Nanobody mutations against a Citricoccus cytoplasmic protein

The binder covered a surface built mainly from strands and bordered by loops, where exposed hydrophobic side chains lay among polar ones. The target was a cytoplasmic protein from Citricoccus, possibly a single domain of it. Nothing was tested at the bench, so all structures and effects on binding were model predictions.

Target sequence: MSQDPTETDGDLYATIFENEKVRVLEYRDTPGTRTHKHHHGDSLMVTLSDFQREITVAGSTRPVPLAANQVQWLPAQDHVGHNVGTTDTHVLFVELK

Starting nanobody: QVQLVESGGGLVQAGGSLRLSCAASGRIDSKGFMGWFRQAPGKEREFVAAILWSSGSAYYADSVKGRFTISRDNAKNTVYLQMNSLKPEDTAVYYCAAIEHKIGSDVFDIDYYWGQGTQVTVSS

Positions were numbered sequentially along each chain, without an antibody scheme. At the start, the binder's CDR1 lay against target P65, L66 and Q70, and CDR2 against target Q52, A67 and G85. CDR3 formed backbone hydrogen bonds with target W73 and covered the patch around target M45, I55 and V64. Each candidate was made from the reference, the best design up to that point, and all mutations were in the binder.

1. Computed for F to I at position 33, S to R at 57 and Y to T at 59: much weaker binding. The candidate had no reliable pose. Binder F33 had rested on target P65 and L66, and binder Y59 on target Q52 and G85, while S57 only grazed target D50. Removing both rings may have cost packing, though no mutation was isolated.

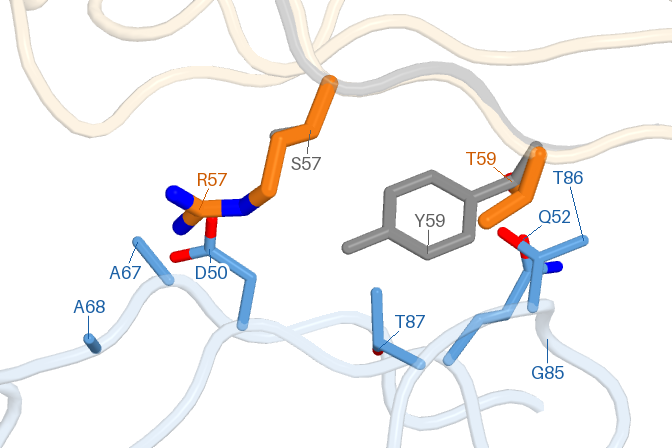
Y59T and S57R, laid onto the earlier pose near target D50, Q52 and G85, with old side chains gray, new ones orange and target residues blue. Only one of the repeated predictions is pictured each time, with dashes for its possible hydrogen bonds; the description keeps to bonds found in a majority of the models.

2. After F to W at position 108, the predicted affinity was lower. This CDR3 phenylalanine had nestled among target I55, R62, V64 and Q77. The model could not place the candidate with confidence, but the larger indole may have been too bulky for that space.

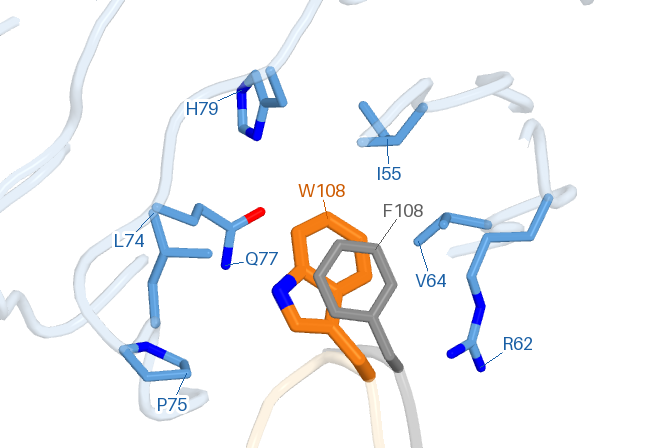
F108W beside target I55, R62, V64 and Q77.

3. As far as modelled binding went, S to I at position 105 was detrimental. The serine in CDR3 had shared a backbone hydrogen bond with target W73. No dependable pose emerged; a branched, hydrophobic side chain perhaps suited this loop position less than a small polar one.

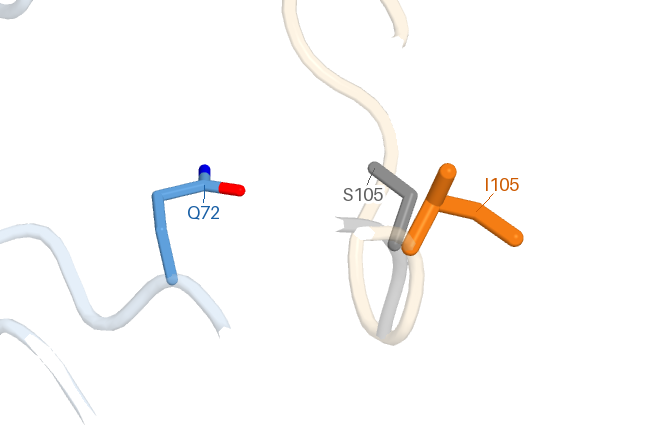
S105I beside target Q72.

4. Computed for S to D at position 57, F to I at 108 and I to F at 110: far weaker binding. The pose was uncertain. Aspartate put a negative charge near target D50, isoleucine removed the ring from beside target I55 and V64, and phenylalanine added bulk near target P63 and P65. Any of these could have contributed.

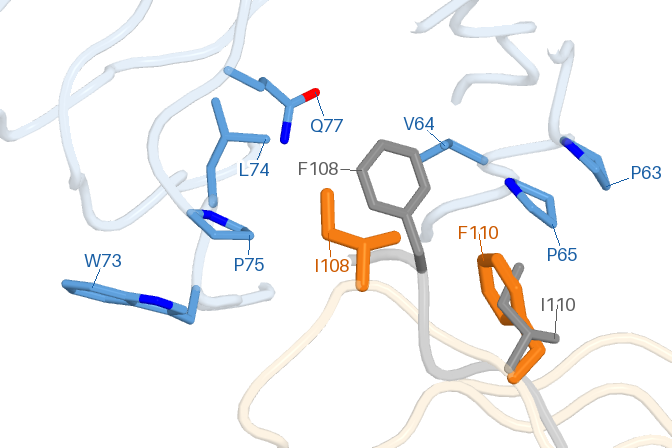
F108I and I110F, laid onto the earlier pose near target P63, V64 and P65.

5. After H to P at position 101, D to N at 106 and V to P at 107, the expected affinity was much lower. Binder H101 had hydrogen-bonded to the backbone of target P65, and binder V107 had paired with that of target W73. No trustworthy pose was found. Proline lacks a backbone NH and restricts loop shape, so it plausibly disrupted this pairing.

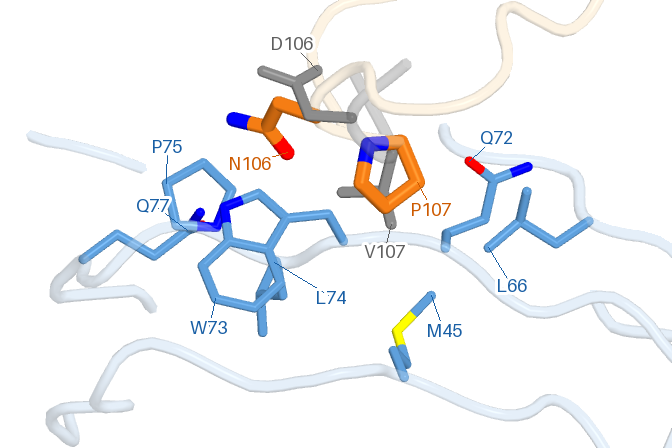
V107P and D106N near target M45, Q72, W73 and P75.

6. For predicted binding, F to H at position 33 was beneficial. Histidine kept the packing on target P65 and L66 and added a hydrogen bond to target Q52, while binder K31 gained contact with target A67. A ring with polar nitrogens seemed to suit this boundary between hydrophobic and polar surface. The candidate became the reference.

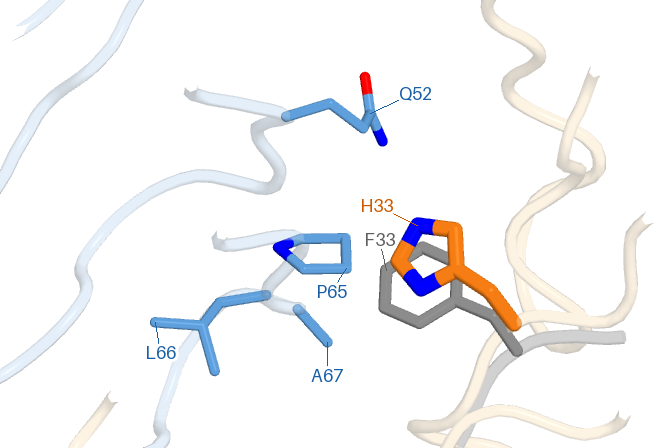
F33H beside target Q52, P65 and L66.

7. Computed for D to N at position 106: essentially unaltered binding. Asparagine lay against target W73 and P75 just as aspartate had, suggesting that the negative charge mattered little there. The reference kept aspartate.

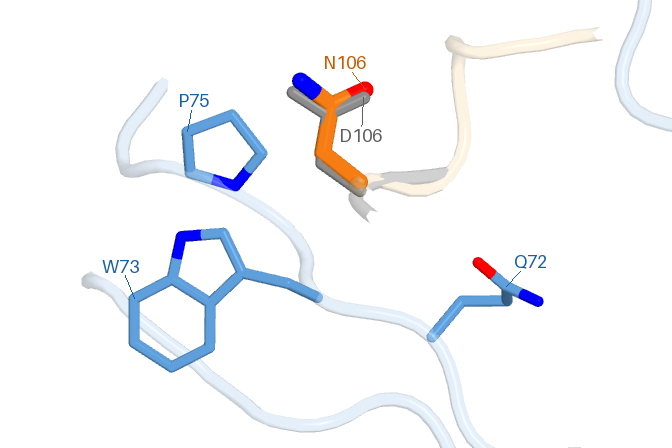
D106N beside target W73 and P75.

8. After L to Y at position 52, D to Y at 106 and V to M at 107, the modelled affinity was far lower. Binder L52 had touched target D50 and A67, D106 had met target W73 and P75, and V107 target V64. Every replacement was larger, so crowding was possible, but there was no reliable pose to show it.

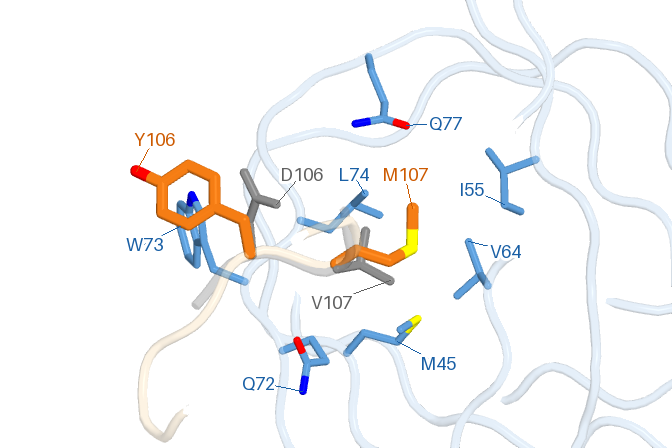
V107M and D106Y near target M45, V64 and W73.

9. As far as computed binding went, H to T at position 33 was strongly detrimental. The candidate could not be placed convincingly. Threonine was polar too, but probably too short to reach target Q52 while covering target P65 and L66, as both rings had covered them.

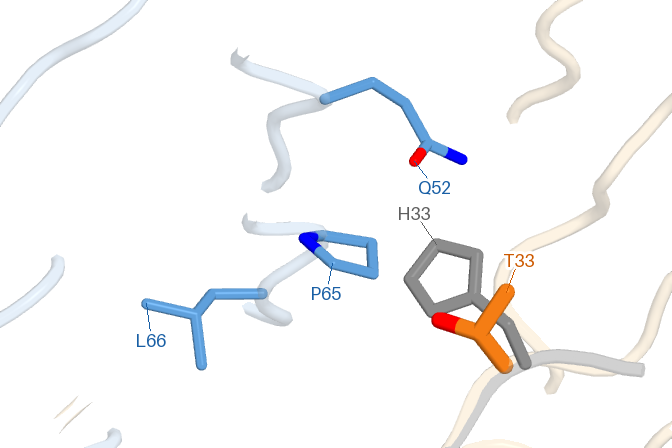
H33T beside target Q52, P65 and L66.

10. Computed for L to F at position 52, S to I at 55 and A to L at 58: much weaker binding. The pose was unresolved. These CDR2 positions had lain near target D50, A67 and T86, the serine and alanine only at the fringe. Extra hydrophobic bulk may have been a poor match for these largely polar loops.

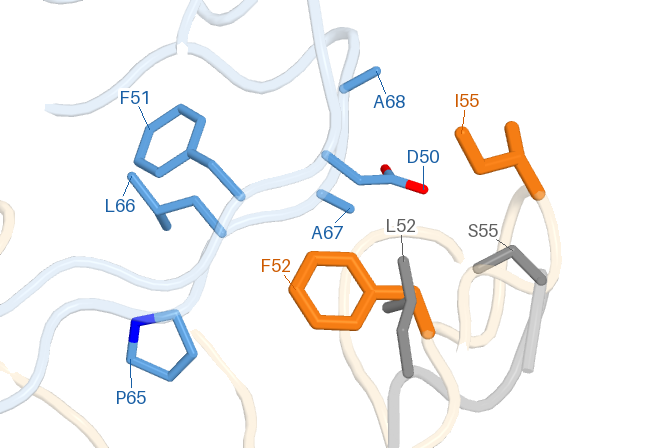
L52F and S55I near target D50 and A67.

11. After S to R at position 55, Y to W at 59 and D to N at 106, the predicted affinity was higher. Arginine formed a salt bridge with target D50, which serine had scarcely reached. Tryptophan kept target Q52 and P65 and extended to V84, while asparagine held target P75 but left W73. Binder S57 also gained a hydrogen bond to target Q52, and binder V107 reached target L74. Since asparagine alone had been neutral, the gain probably arose in CDR2. All three mutations entered the reference.

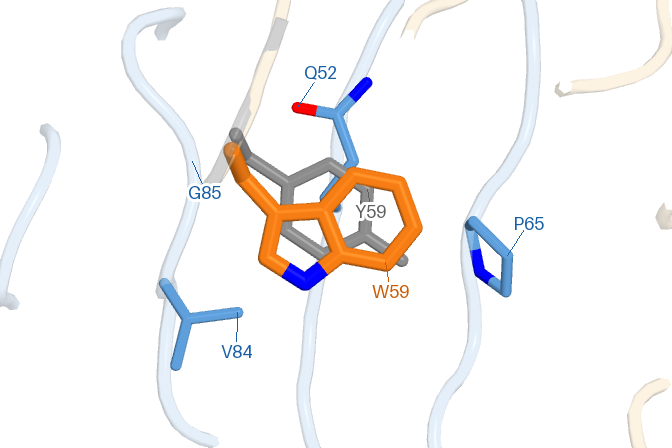
Y59W beside target Q52, P65 and V84.

12. For modelled binding, I to W at position 110 was detrimental. The side chain moved from target P63 onto V64 and P65. Binder H101 gained a hydrogen bond to target Q72 and N106 regained target W73, but binder S105 lost its bonds to both, and V107 left target V64. The large ring apparently made room at its neighbours' expense.

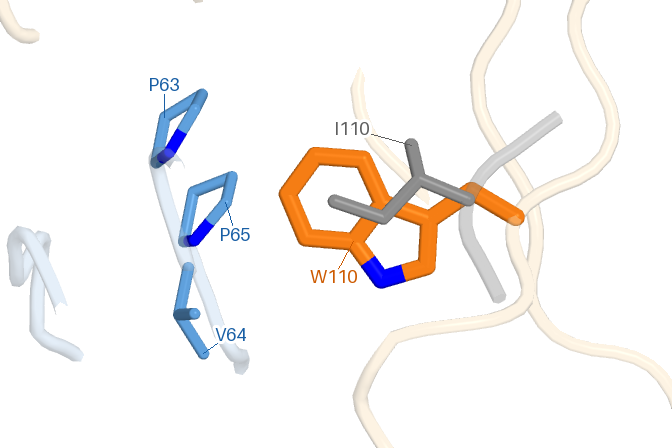
I110W beside target P63, V64 and P65.

13. Computed for A to T at position 58: about the same binding. Alanine had brushed target T86, and threonine came only marginally into contact with target Q52, G85 and T86. New packing of binder H33 on target Q52 and binder W59 on target P63 brought no clear benefit, and alanine stayed.

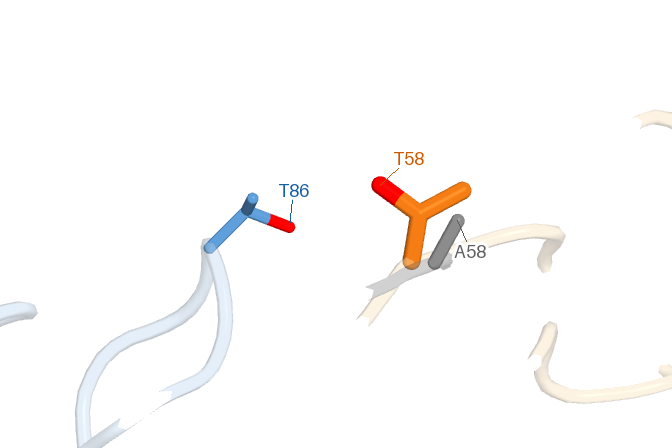
A58T beside target T86.

14. After K to M at position 31, W to S at 59 and N to F at 106, the expected affinity was much lower. No credible pose remained. Methionine could not replace the lysine's hydrogen bond to the backbone of target N69, serine offered little to cover target Q52, P65 and V84, and phenylalanine added bulk by target P75. Their separate effects were unknown.

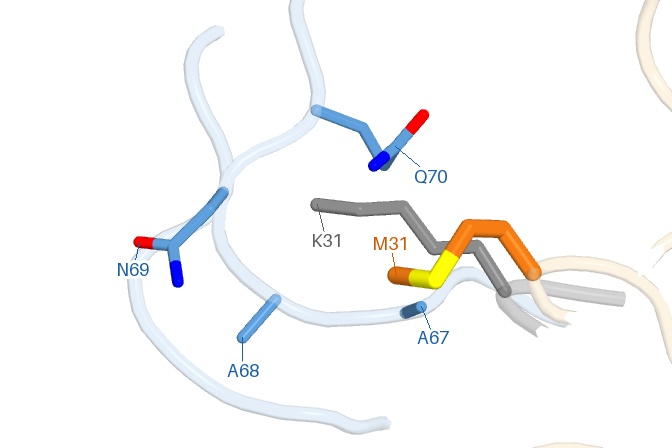
K31M beside target A67, N69 and Q70.

15. As far as predicted binding went, W to Y at position 59 was roughly neutral. Tyrosine still covered target Q52 and V84, though not P65. Either aromatic seemed adequate, which pointed indirectly to binder R55 as the main source of the gain in candidate 11. The reference kept tryptophan.

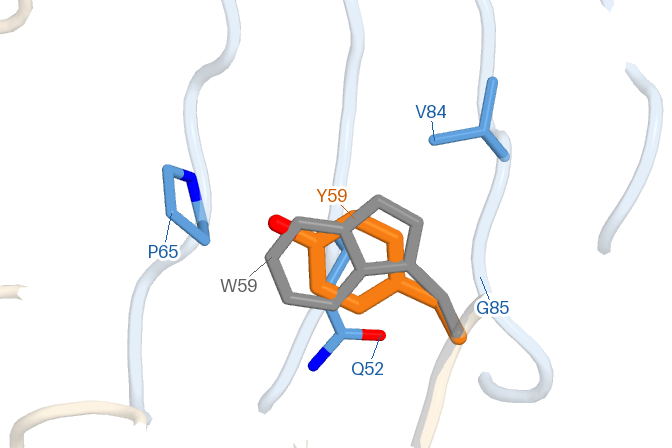
W59Y beside target Q52, P65 and V84.

16. Computed for H to Q at position 101, V to F at 107 and F to L at 108: far weaker binding. Glutamine kept target Q72 but lost P65 and L66. Phenylalanine retained the backbone pairing with target W73 and reached target I55, while leucine lost target V64 and Q77 but gained a backbone hydrogen bond to target R62. Binder K31 and S105 lost their bonds to the target backbone. Exchanging large and small side chains seemingly failed to preserve the fit.

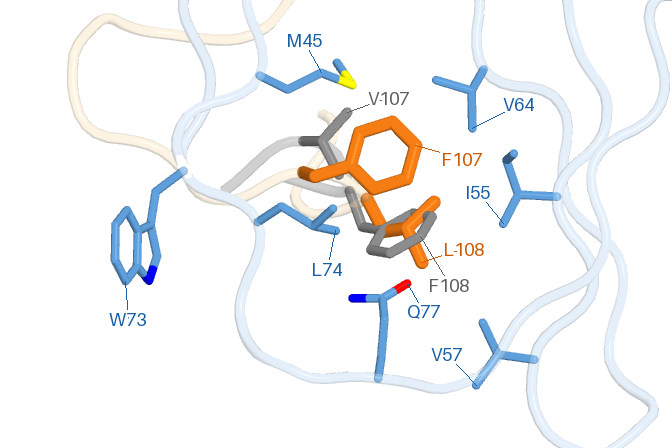
V107F and F108L near target M45, I55, V64 and W73.

17. After I to L at position 110, the modelled affinity was higher. Leucine packed on target P65 instead of P63, and binder N106 regained target W73. However, binder S105 lost its backbone bond to target W73 and binder V107 left target L74, so the contacts did not clearly explain the gain. Leucine may have reached the proline without tryptophan's bulk. This candidate became the reference.

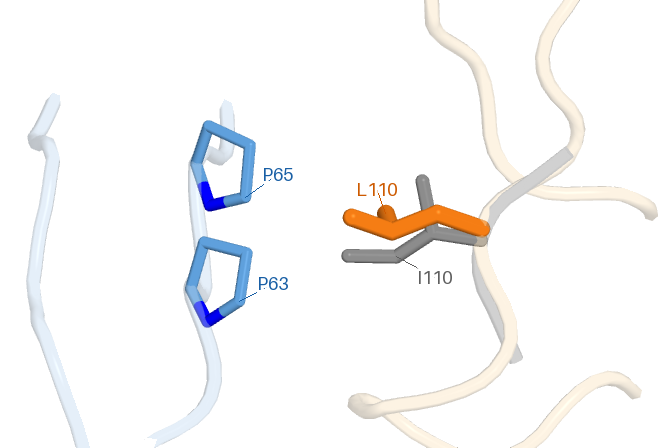
I110L beside target P63 and P65.

18. For computed binding, A to T at position 58 was about neutral on this reference too. Threonine again merely skimmed target Q52, G85 and T86, and binder W59 picked up target P63. The position appeared peripheral, and alanine was retained.

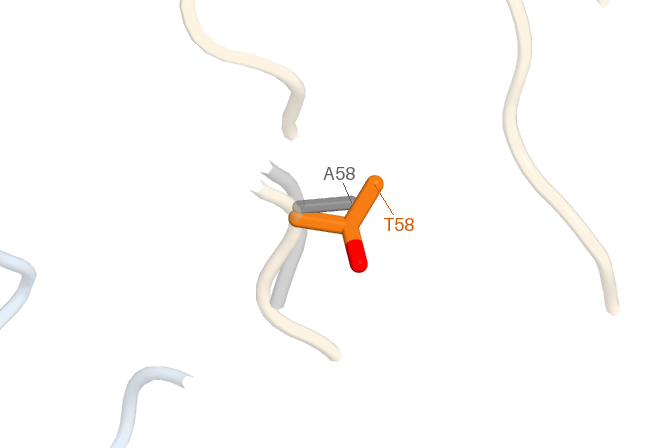
A58T, with no target residue near enough to be drawn.

19. Computed for H to N at position 33, L to H at 52 and V to G at 107: much weaker binding. The model found no convincing pose. The mutations removed the ring over target P65 and L66, the leucine against target A67, and the valine against target M45 and V64. Lost packing and a more flexible CDR3 were plausible causes.

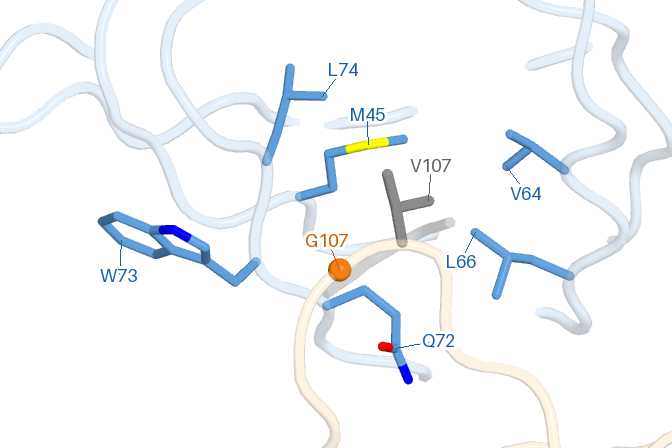
V107G, laid onto the earlier pose near target M45, V64 and W73.

Candidate 17 was the best overall, carrying H33, R55, W59, N106 and L110 as its changes. It was predicted to bind far better than the start, with moderate confidence in its interface.

Final nanobody: QVQLVESGGGLVQAGGSLRLSCAASGRIDSKGHMGWFRQAPGKEREFVAAILWSRGSAWYADSVKGRFTISRDNAKNTVYLQMNSLKPEDTAVYYCAAIEHKIGSNVFDLDYYWGQGTQVTVSS

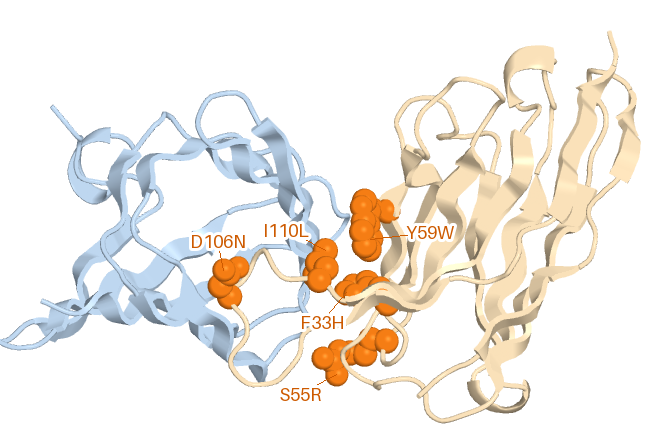
The final complex, with the target pale blue, the binder pale orange and the side chains that differ from the start as orange spheres.

The predictions favored a CDR3 that paired with the backbone of target W73 through a compact V107 and set F108 among target I55, R62 and V64. They preferred serine to isoleucine at binder position 105 and leucine to isoleucine or tryptophan at 110, while 106 accepted aspartate or asparagine. Binder K31, L52 and H101 supplied contacts along target L66 to Q72, but were never varied alone.

Around target D50, Q52 and P65, the predictions favored histidine at binder position 33 for both packing and hydrogen bonding, tyrosine or tryptophan at 59 and, by inference, arginine at 55 opposite the acid. They disfavored threonine at 33 and tryptophan at 108. Less certainly, because these came only in combinations, they also disfavored proline or glycine in the CDR3 contact segment, extra bulk at 52 or 107, and loss of the ring at 59 or 108.